# Side-chain swaps in a minibinder against an Oscillatoriales metallo-endopeptidase domain

The target was a lysine-specific metallo-endopeptidase domain-containing protein from Oscillatoriales.

Target sequence: MAKVTYTNFDNNDRRLNEAQKAFNEVRLLLGKANKALMDCVNGDPSQQQSQQSLYEKWFGQYNENNRTQVYGIIHNMLIQLRDKSVTINHDGADCKARDYAYVDAPGGGLRDGVTIFLCNQFFAAPLYGKNSQVGIILHEITHLVGNTEDHKYGETECKRLAQENPNMARNNADNYEFYIESFKTTTR

Starting binder sequence: QPNYVATGPHTKEEMLALLRKLLLEALGTEKAKEIDAFIAKLNKMPEKEVRKEFNKTGDQVSEIFKQ

A model of the two together, with the target as the first chain:
């Protein structure tokens, strides 16, 4: 499994289970998004159409070079979160009441030794949905790995950004978050 | 100082909703009228100024919740 270490959790702490579940779901969704971006090119015609349409919702008009940029970021998020020795810490000293998480990383992606600190709002949040455990992790990892910025927040503004300024959408953390979250299974 | 901080709510509406919740918990529901007036004042400000106030007020509330 992942080389992720969990620290500062009490024995039998429910928050450890919540953190583990959230990071497992993040890895699952990144895998699905990675495959979807490959299917934009290598899928059958139906898969190409559906995955290119979903791409366009969050990143603007489909373009193979632009897709490759998005793919590179999501693929790097997937492999770095899988392969790097990252620590998940509960309630770091800089956690404030409004905080979901913070990361002590001076730059340049997920590397061995990076710590992600989970704060009170993370454990008050739902697993999925608006300002969720999964959503927050995806958002922050996109910053660390993809050097994305926060030009716009929220689904409405991110969809508008994709339509009106695709170059900016490919650099916007929430656009990646919402794209990746769209692979949350609804299969029955 | 942390390099990246996820404060969770990113839109103005989401920040104000969380701030209202935290203020009610800290100050009590009998202060709801004053809290709602403060939130309404913030809602008229640009998002950057709301974020400054959200961060500042959230710190004060954090100290109250340290029991």

All structures and binding effects described here were predicted by computation, and none was measured.

## 1. Candidate T11G

The first swap replaced a binder loop threonine with glycine. The starting design, which served as the baseline, had no reliable placement on the target, so T11 had no assignable contacts.

The candidate ranked lower and was dropped. It was not reliably placed either, leaving the decline without a structural explanation.

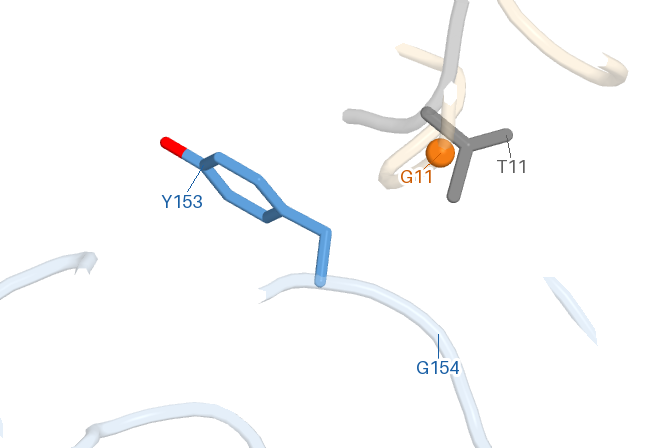
T11G is shown near target Y153 and G154, with the old side chain in gray, the new one in orange and target residues in blue. These views use one predicted model apiece and draw its polar contacts as dashes; the text follows the consensus of the predictions, so the two can differ.

## 2. Candidate V5I, F54Y, S62A

V5I enlarged a side chain in the binder's strand, while F54Y added a hydroxyl and S62A removed one in its third helix. None of the old residues had known partners.

This combination ranked below the baseline. Its position on the target remained uncertain, and no single swap could be blamed.

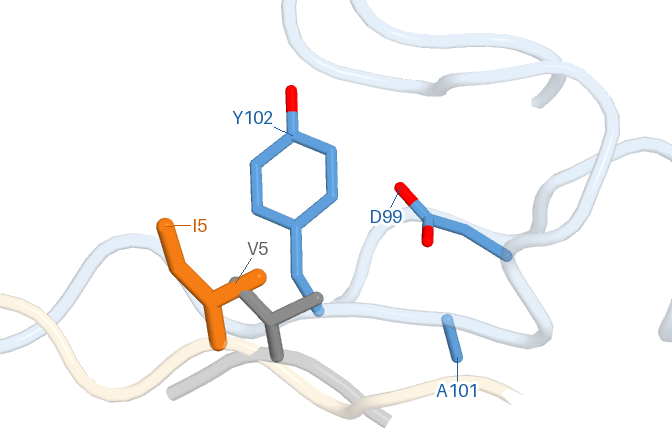
V5I is shown with target D99, A101 and Y102.

## 3. Candidate V5T, T7R, N55D

V5T and T7R put a hydroxyl and a positive charge on the strand, and N55D put a negative charge on the third helix. The original contacts were again undefined.

The ranking was essentially unchanged, and the baseline stayed. No dependable binding geometry emerged to interpret.

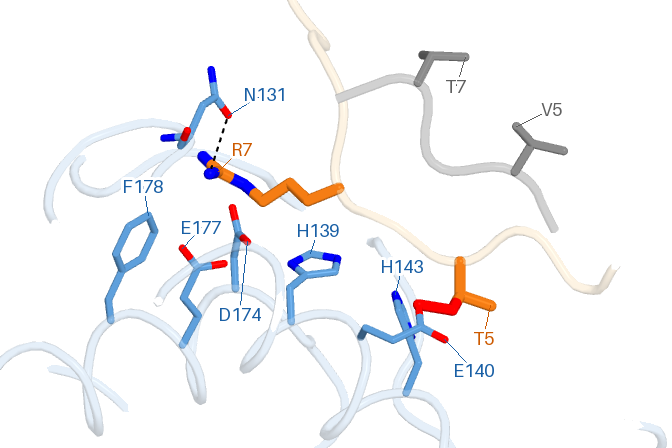
T7R and V5T are shown with target H139, E140, H143 and D174, with the old binder laid onto the new pose.

## 4. Candidate Q1N, E14A

Q1N shortened the binder's N-terminal side chain, and E14A removed a carboxylate from its first helix. Neither old residue had established contacts.

The pair ranked higher and became the baseline, now with a credible placement on the target. Binder N1 grazed target D94 and D104, and binder A14 grazed target N131. Such faint contacts did not explain the gain, which could not be assigned to either swap.

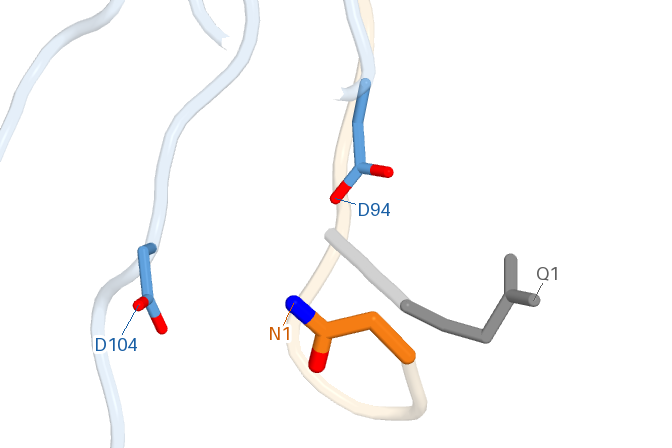
Q1N is shown with target D94 and D104.

## 5. Candidate T7Y, H10Q, S62I

Binder T7, in the strand, formed backbone hydrogen bonds with target Y100 and A101 and also hydrogen-bonded to target E140. Binder H10, in a loop, lay against target H139 and Y153. Binder S62 rested on target K96 and A97 and hydrogen-bonded to the A97 backbone.

The triple swap ranked far lower, and the binder could no longer be placed reliably. Isoleucine cannot make a side-chain hydrogen bond, which may have mattered at position 62, but the swaps were not separated.

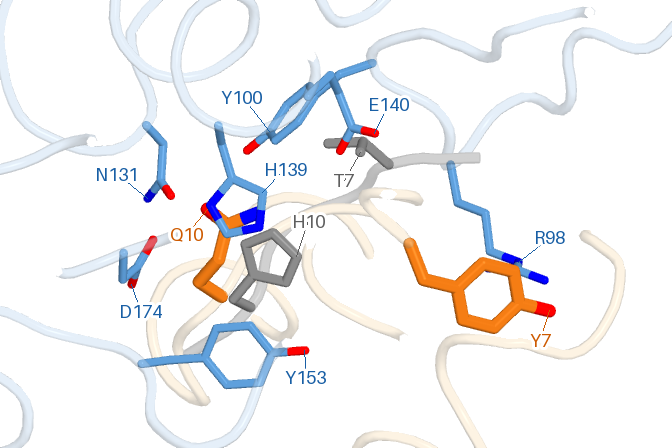
T7Y and H10Q are shown with target Y100, H139, E140 and Y153, with the variant laid onto the earlier design's pose.

## 6. Candidate N3R, T7R, N55D

Binder N3, in the N-terminal loop, touched target P106, and T7 paired with the target's strand as before. Binder N55 lay against target R98 and hydrogen-bonded to it.

These swaps lowered the ranking and left the placement uncertain. Aspartate might have been expected to suit the neighboring arginine, but any benefit was hidden in the combination.

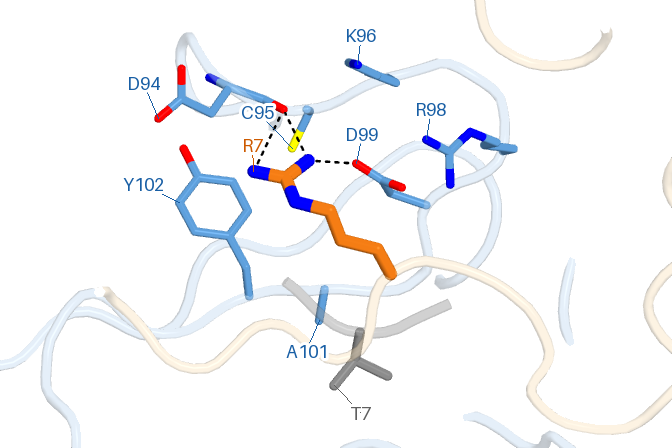
T7R is shown with target D94, R98, D99, A101 and Y102.

## 7. Candidate T7Y, A14E, S62D

Binder T7 hydrogen-bonded to target Y100, A101 and E140, while binder A14 only brushed target N131. Binder S62 sat against target K96 and A97. A14E restored the starting glutamate.

The candidate ranked higher, and all three swaps were carried forward. Binder Y7 settled against target N131, I136 and H139. Binder E14 formed a salt bridge with target K130 and a hydrogen bond with N131. Binder D62 kept the hydrogen bond to the target A97 backbone and added a salt bridge with R98.

Aromatic packing and charge pairing together probably outweighed the loss of binder N55's packing against target R98 and binder D59's salt bridge with target K96. Since candidate 5 also contained T7Y, the tyrosine alone did not guarantee a gain.

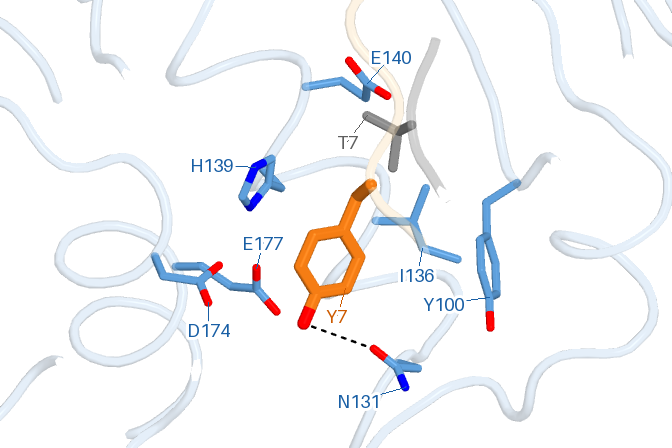
T7Y is shown with target Y100, N131, I136, H139 and E140.

## 8. Candidate F54L

This swap exchanged an aromatic ring in the third helix for a smaller, branched side chain. Binder F54 had rested against target R98.

Alone, it sent the ranking far lower, and the predicted arrangement became unreliable. A flat ring probably supported the arginine better than leucine could, although it may also have stabilized the binder's own fold.

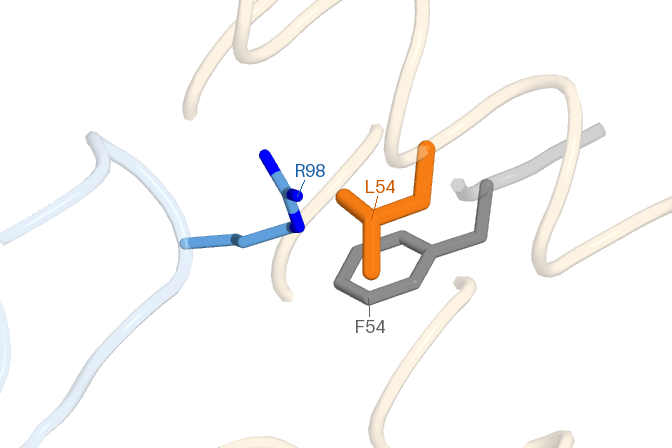
F54L is shown with target R98.

## 9. Candidate L18D, D62I

Binder L18, in the first helix, lay against target R98 and Q121. Binder D62 touched target K96, hydrogen-bonded to the A97 backbone and paired with the charge of R98.

The candidate ranked far below the baseline and had no trustworthy placement. Putting a charge at a hydrophobic contact and removing one from a salt bridge could each have been costly. As in candidate 5, isoleucine at position 62 accompanied a steep decline without being isolated.

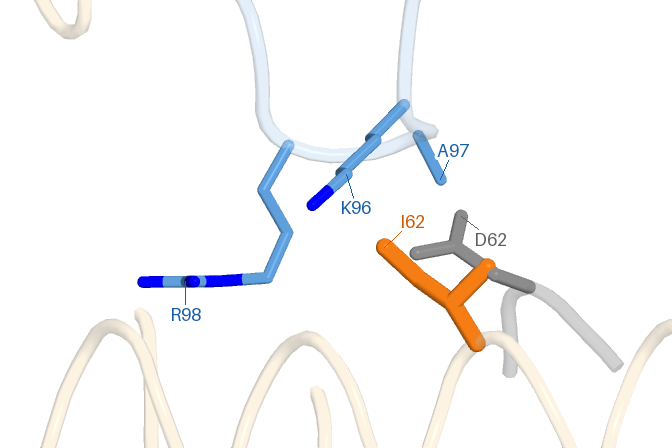
D62I is shown with target K96, A97 and R98.

## 10. Candidate N3Y, E14V, K21R

Binder N3 touched target A105. In the binder's first helix, E14 engaged target K130 and N131, and K21 hydrogen-bonded to target Q121.

A much lower ranking followed, with no dependable geometry. Valine could reproduce neither the glutamate's salt bridge nor its hydrogen bond, though the larger side chains at positions 3 and 21 may also have contributed.

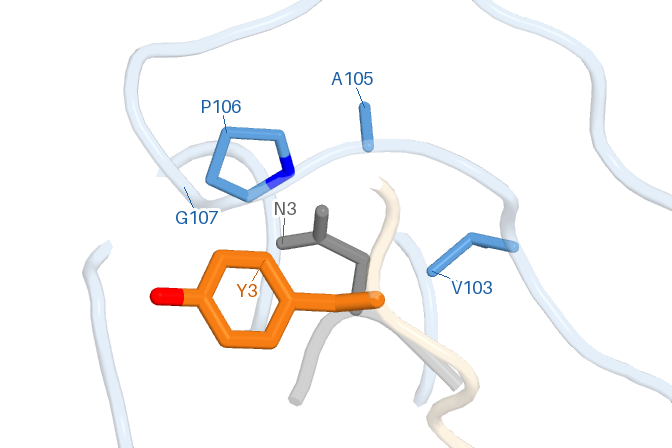
N3Y is shown with target V103, A105, P106 and G107.

## 11. Candidate N3M, P9Y

Both swaps fell in binder loops, where N3 contacted target A105 and P9 contacted target Y100.

The pair ranked lower, and the binder moved on the target. Binder M3 still touched target A105 and formed a backbone hydrogen bond with V103. Binder Y9 reached target K130 and Y153, with a backbone hydrogen bond to N131.

Binder P2 gained contact with target D94 and Y102. Binder Y4 traded target D99 and Y102 for H143, and binder Y7 left target I136. The new contacts apparently did not repay the disturbance of the strand.

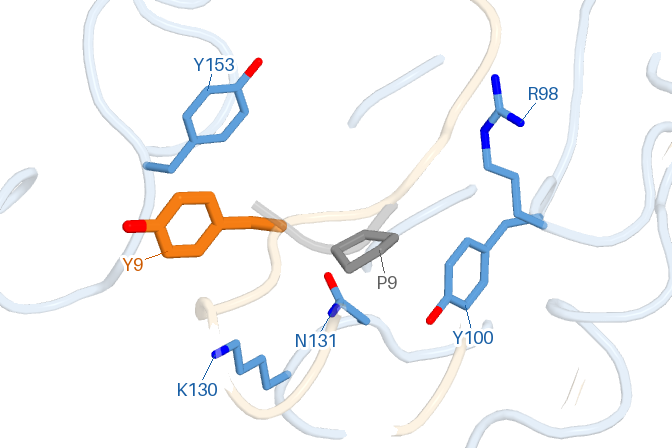
P9Y is shown with target Y100, K130, N131 and Y153.

## 12. Candidate E14Q

This swap kept the side chain's size but removed its charge. Binder E14 had formed a salt bridge with target K130 and a hydrogen bond with N131.

The candidate ranked far lower and lost its defined placement. Glutamine can still hydrogen-bond, so the charge was the likely requirement in this baseline. That requirement seemed to depend on context, because alanine had been accommodated in candidate 4.

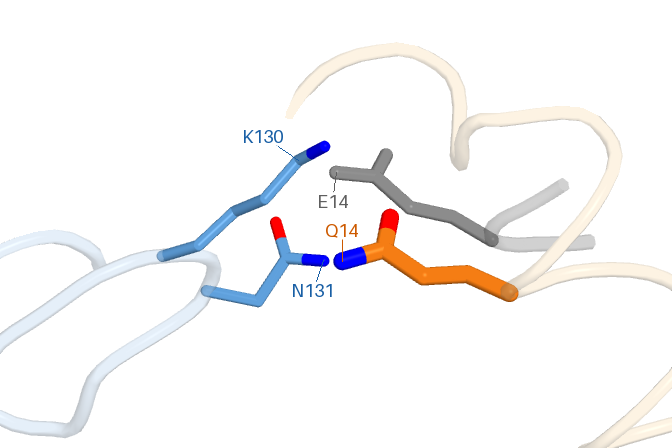
E14Q is shown with target K130 and N131.

## 13. Candidate H10R

A longer, positively charged side chain replaced binder H10, which had leaned on target Y153 from its loop.

The swap ranked higher and joined the baseline. Binder R10 kept the contact with target Y153, hydrogen-bonded to N131 and formed salt bridges with D174 and E177. Arginine's reach and charge probably suited this acidic patch. Farther away, binder N1 gained a hydrogen bond to target D94, and binder N3 met target D104.

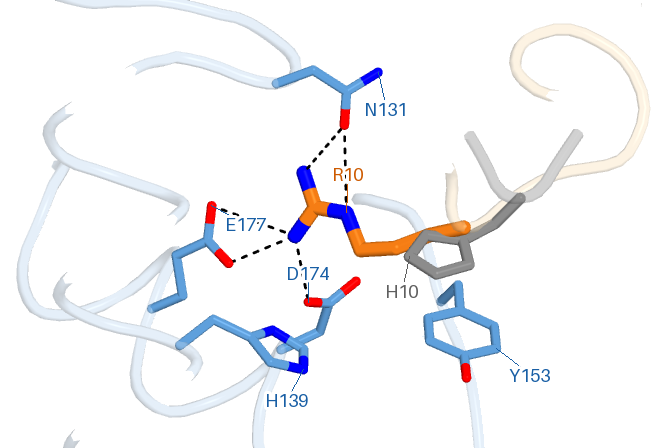
H10R is shown with target N131, H139, Y153, D174 and E177.

## 14. Candidate E14G, K21N, F65Y

Binder E14 lay against target K130 and hydrogen-bonded to N131, while binder K21 only skimmed target Q121 and A124. Binder F65, in the third helix, rested on target A97.

Together the swaps ranked far lower, leaving the placement unresolved. Losing the glutamate fitted the result of candidate 12, and glycine tends to destabilize helices, but the other swaps could not be cleared.

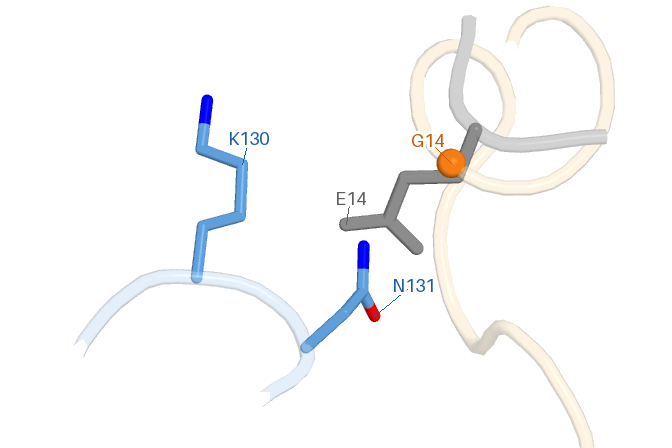
E14G is shown with target K130 and N131.

## 15. Candidate E47D

This swap shortened an acidic side chain in the third helix. Binder E47 had no persistent partner on the target.

The ranking held about level, and the baseline was retained. D47 also made no lasting contact, consistent with a position that contributed little to the interface.

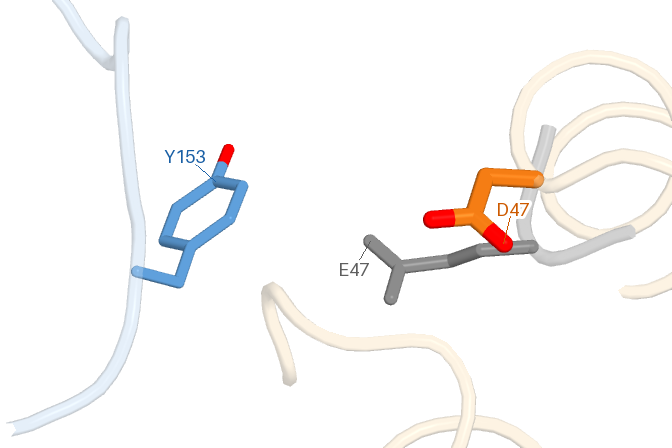
E47D is shown with target Y153.

## 16. Candidate Y4K

Lysine replaced binder Y4, a strand residue that lay against target D94 and Y102 and hydrogen-bonded to D99.

This candidate ranked far higher and was kept. Binder K4 preserved the packing, hydrogen-bonded to the target D94 backbone and formed a salt bridge with D99. Its aliphatic stem probably stood in for the ring, while its charge better matched the acidic surroundings.

Binder N3 gained a backbone hydrogen bond with target A105, V5 met target H143, and Y7 hydrogen-bonded to target N131. Binder N3 left target P106, and binder R10 lost its bonds to target N131 and E177.

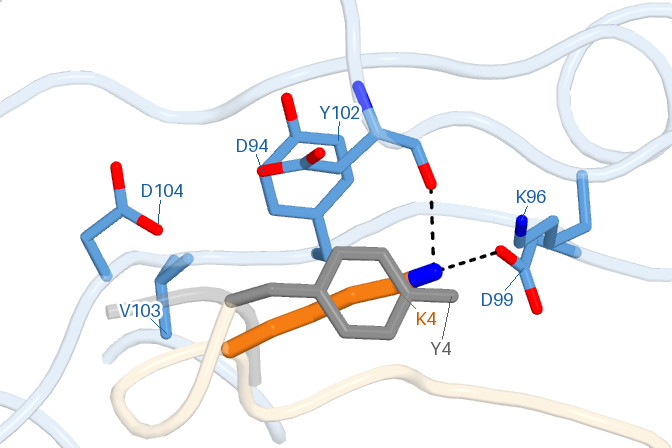
Y4K is shown with target D94, D99 and Y102.

## The best design and what the predictions favored

Candidate 16 was the best overall, ranking far higher than the start, with a confidently predicted interface. It carried Q1N, Y4K, T7Y, H10R and S62D.

Final binder sequence: NPNKVAYGPRTKEEMLALLRKLLLEALGTEKAKEIDAFIAKLNKMPEKEVRKEFNKTGDQVDEIFKQ

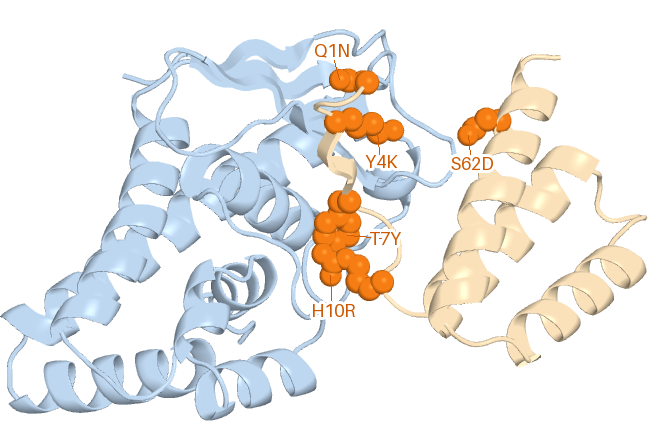
The whole final complex is shown with the target in pale blue, the binder in pale orange and side chains that differ from the start as orange spheres.

The predictions favored a binder strand paired with the target's strand, with backbone hydrogen bonds from binder V5 to target V103 and from binder Y7 to target Y100 and A101. Tyrosine at position 7 also lay against target I136 and H139, although it was never tested alone.

The clearest preferences were for complementary charge: lysine at binder position 4 for target D99, arginine at 10 for target D174, and glutamate at 14 for target K130. Around target A97 and R98, the models favored phenylalanine at binder position 54. Hydrophobic binder L18, L22 and F65 and acidic D59 and D62 completed that patch, with less direct evidence for each.

The predictions argued against neutralizing binder E14 or replacing F54 with leucine. Larger residues at position 3, tyrosine at 9, aspartate at 18 and isoleucine at 62 also merited caution, though each appeared only in combinations that ranked lower.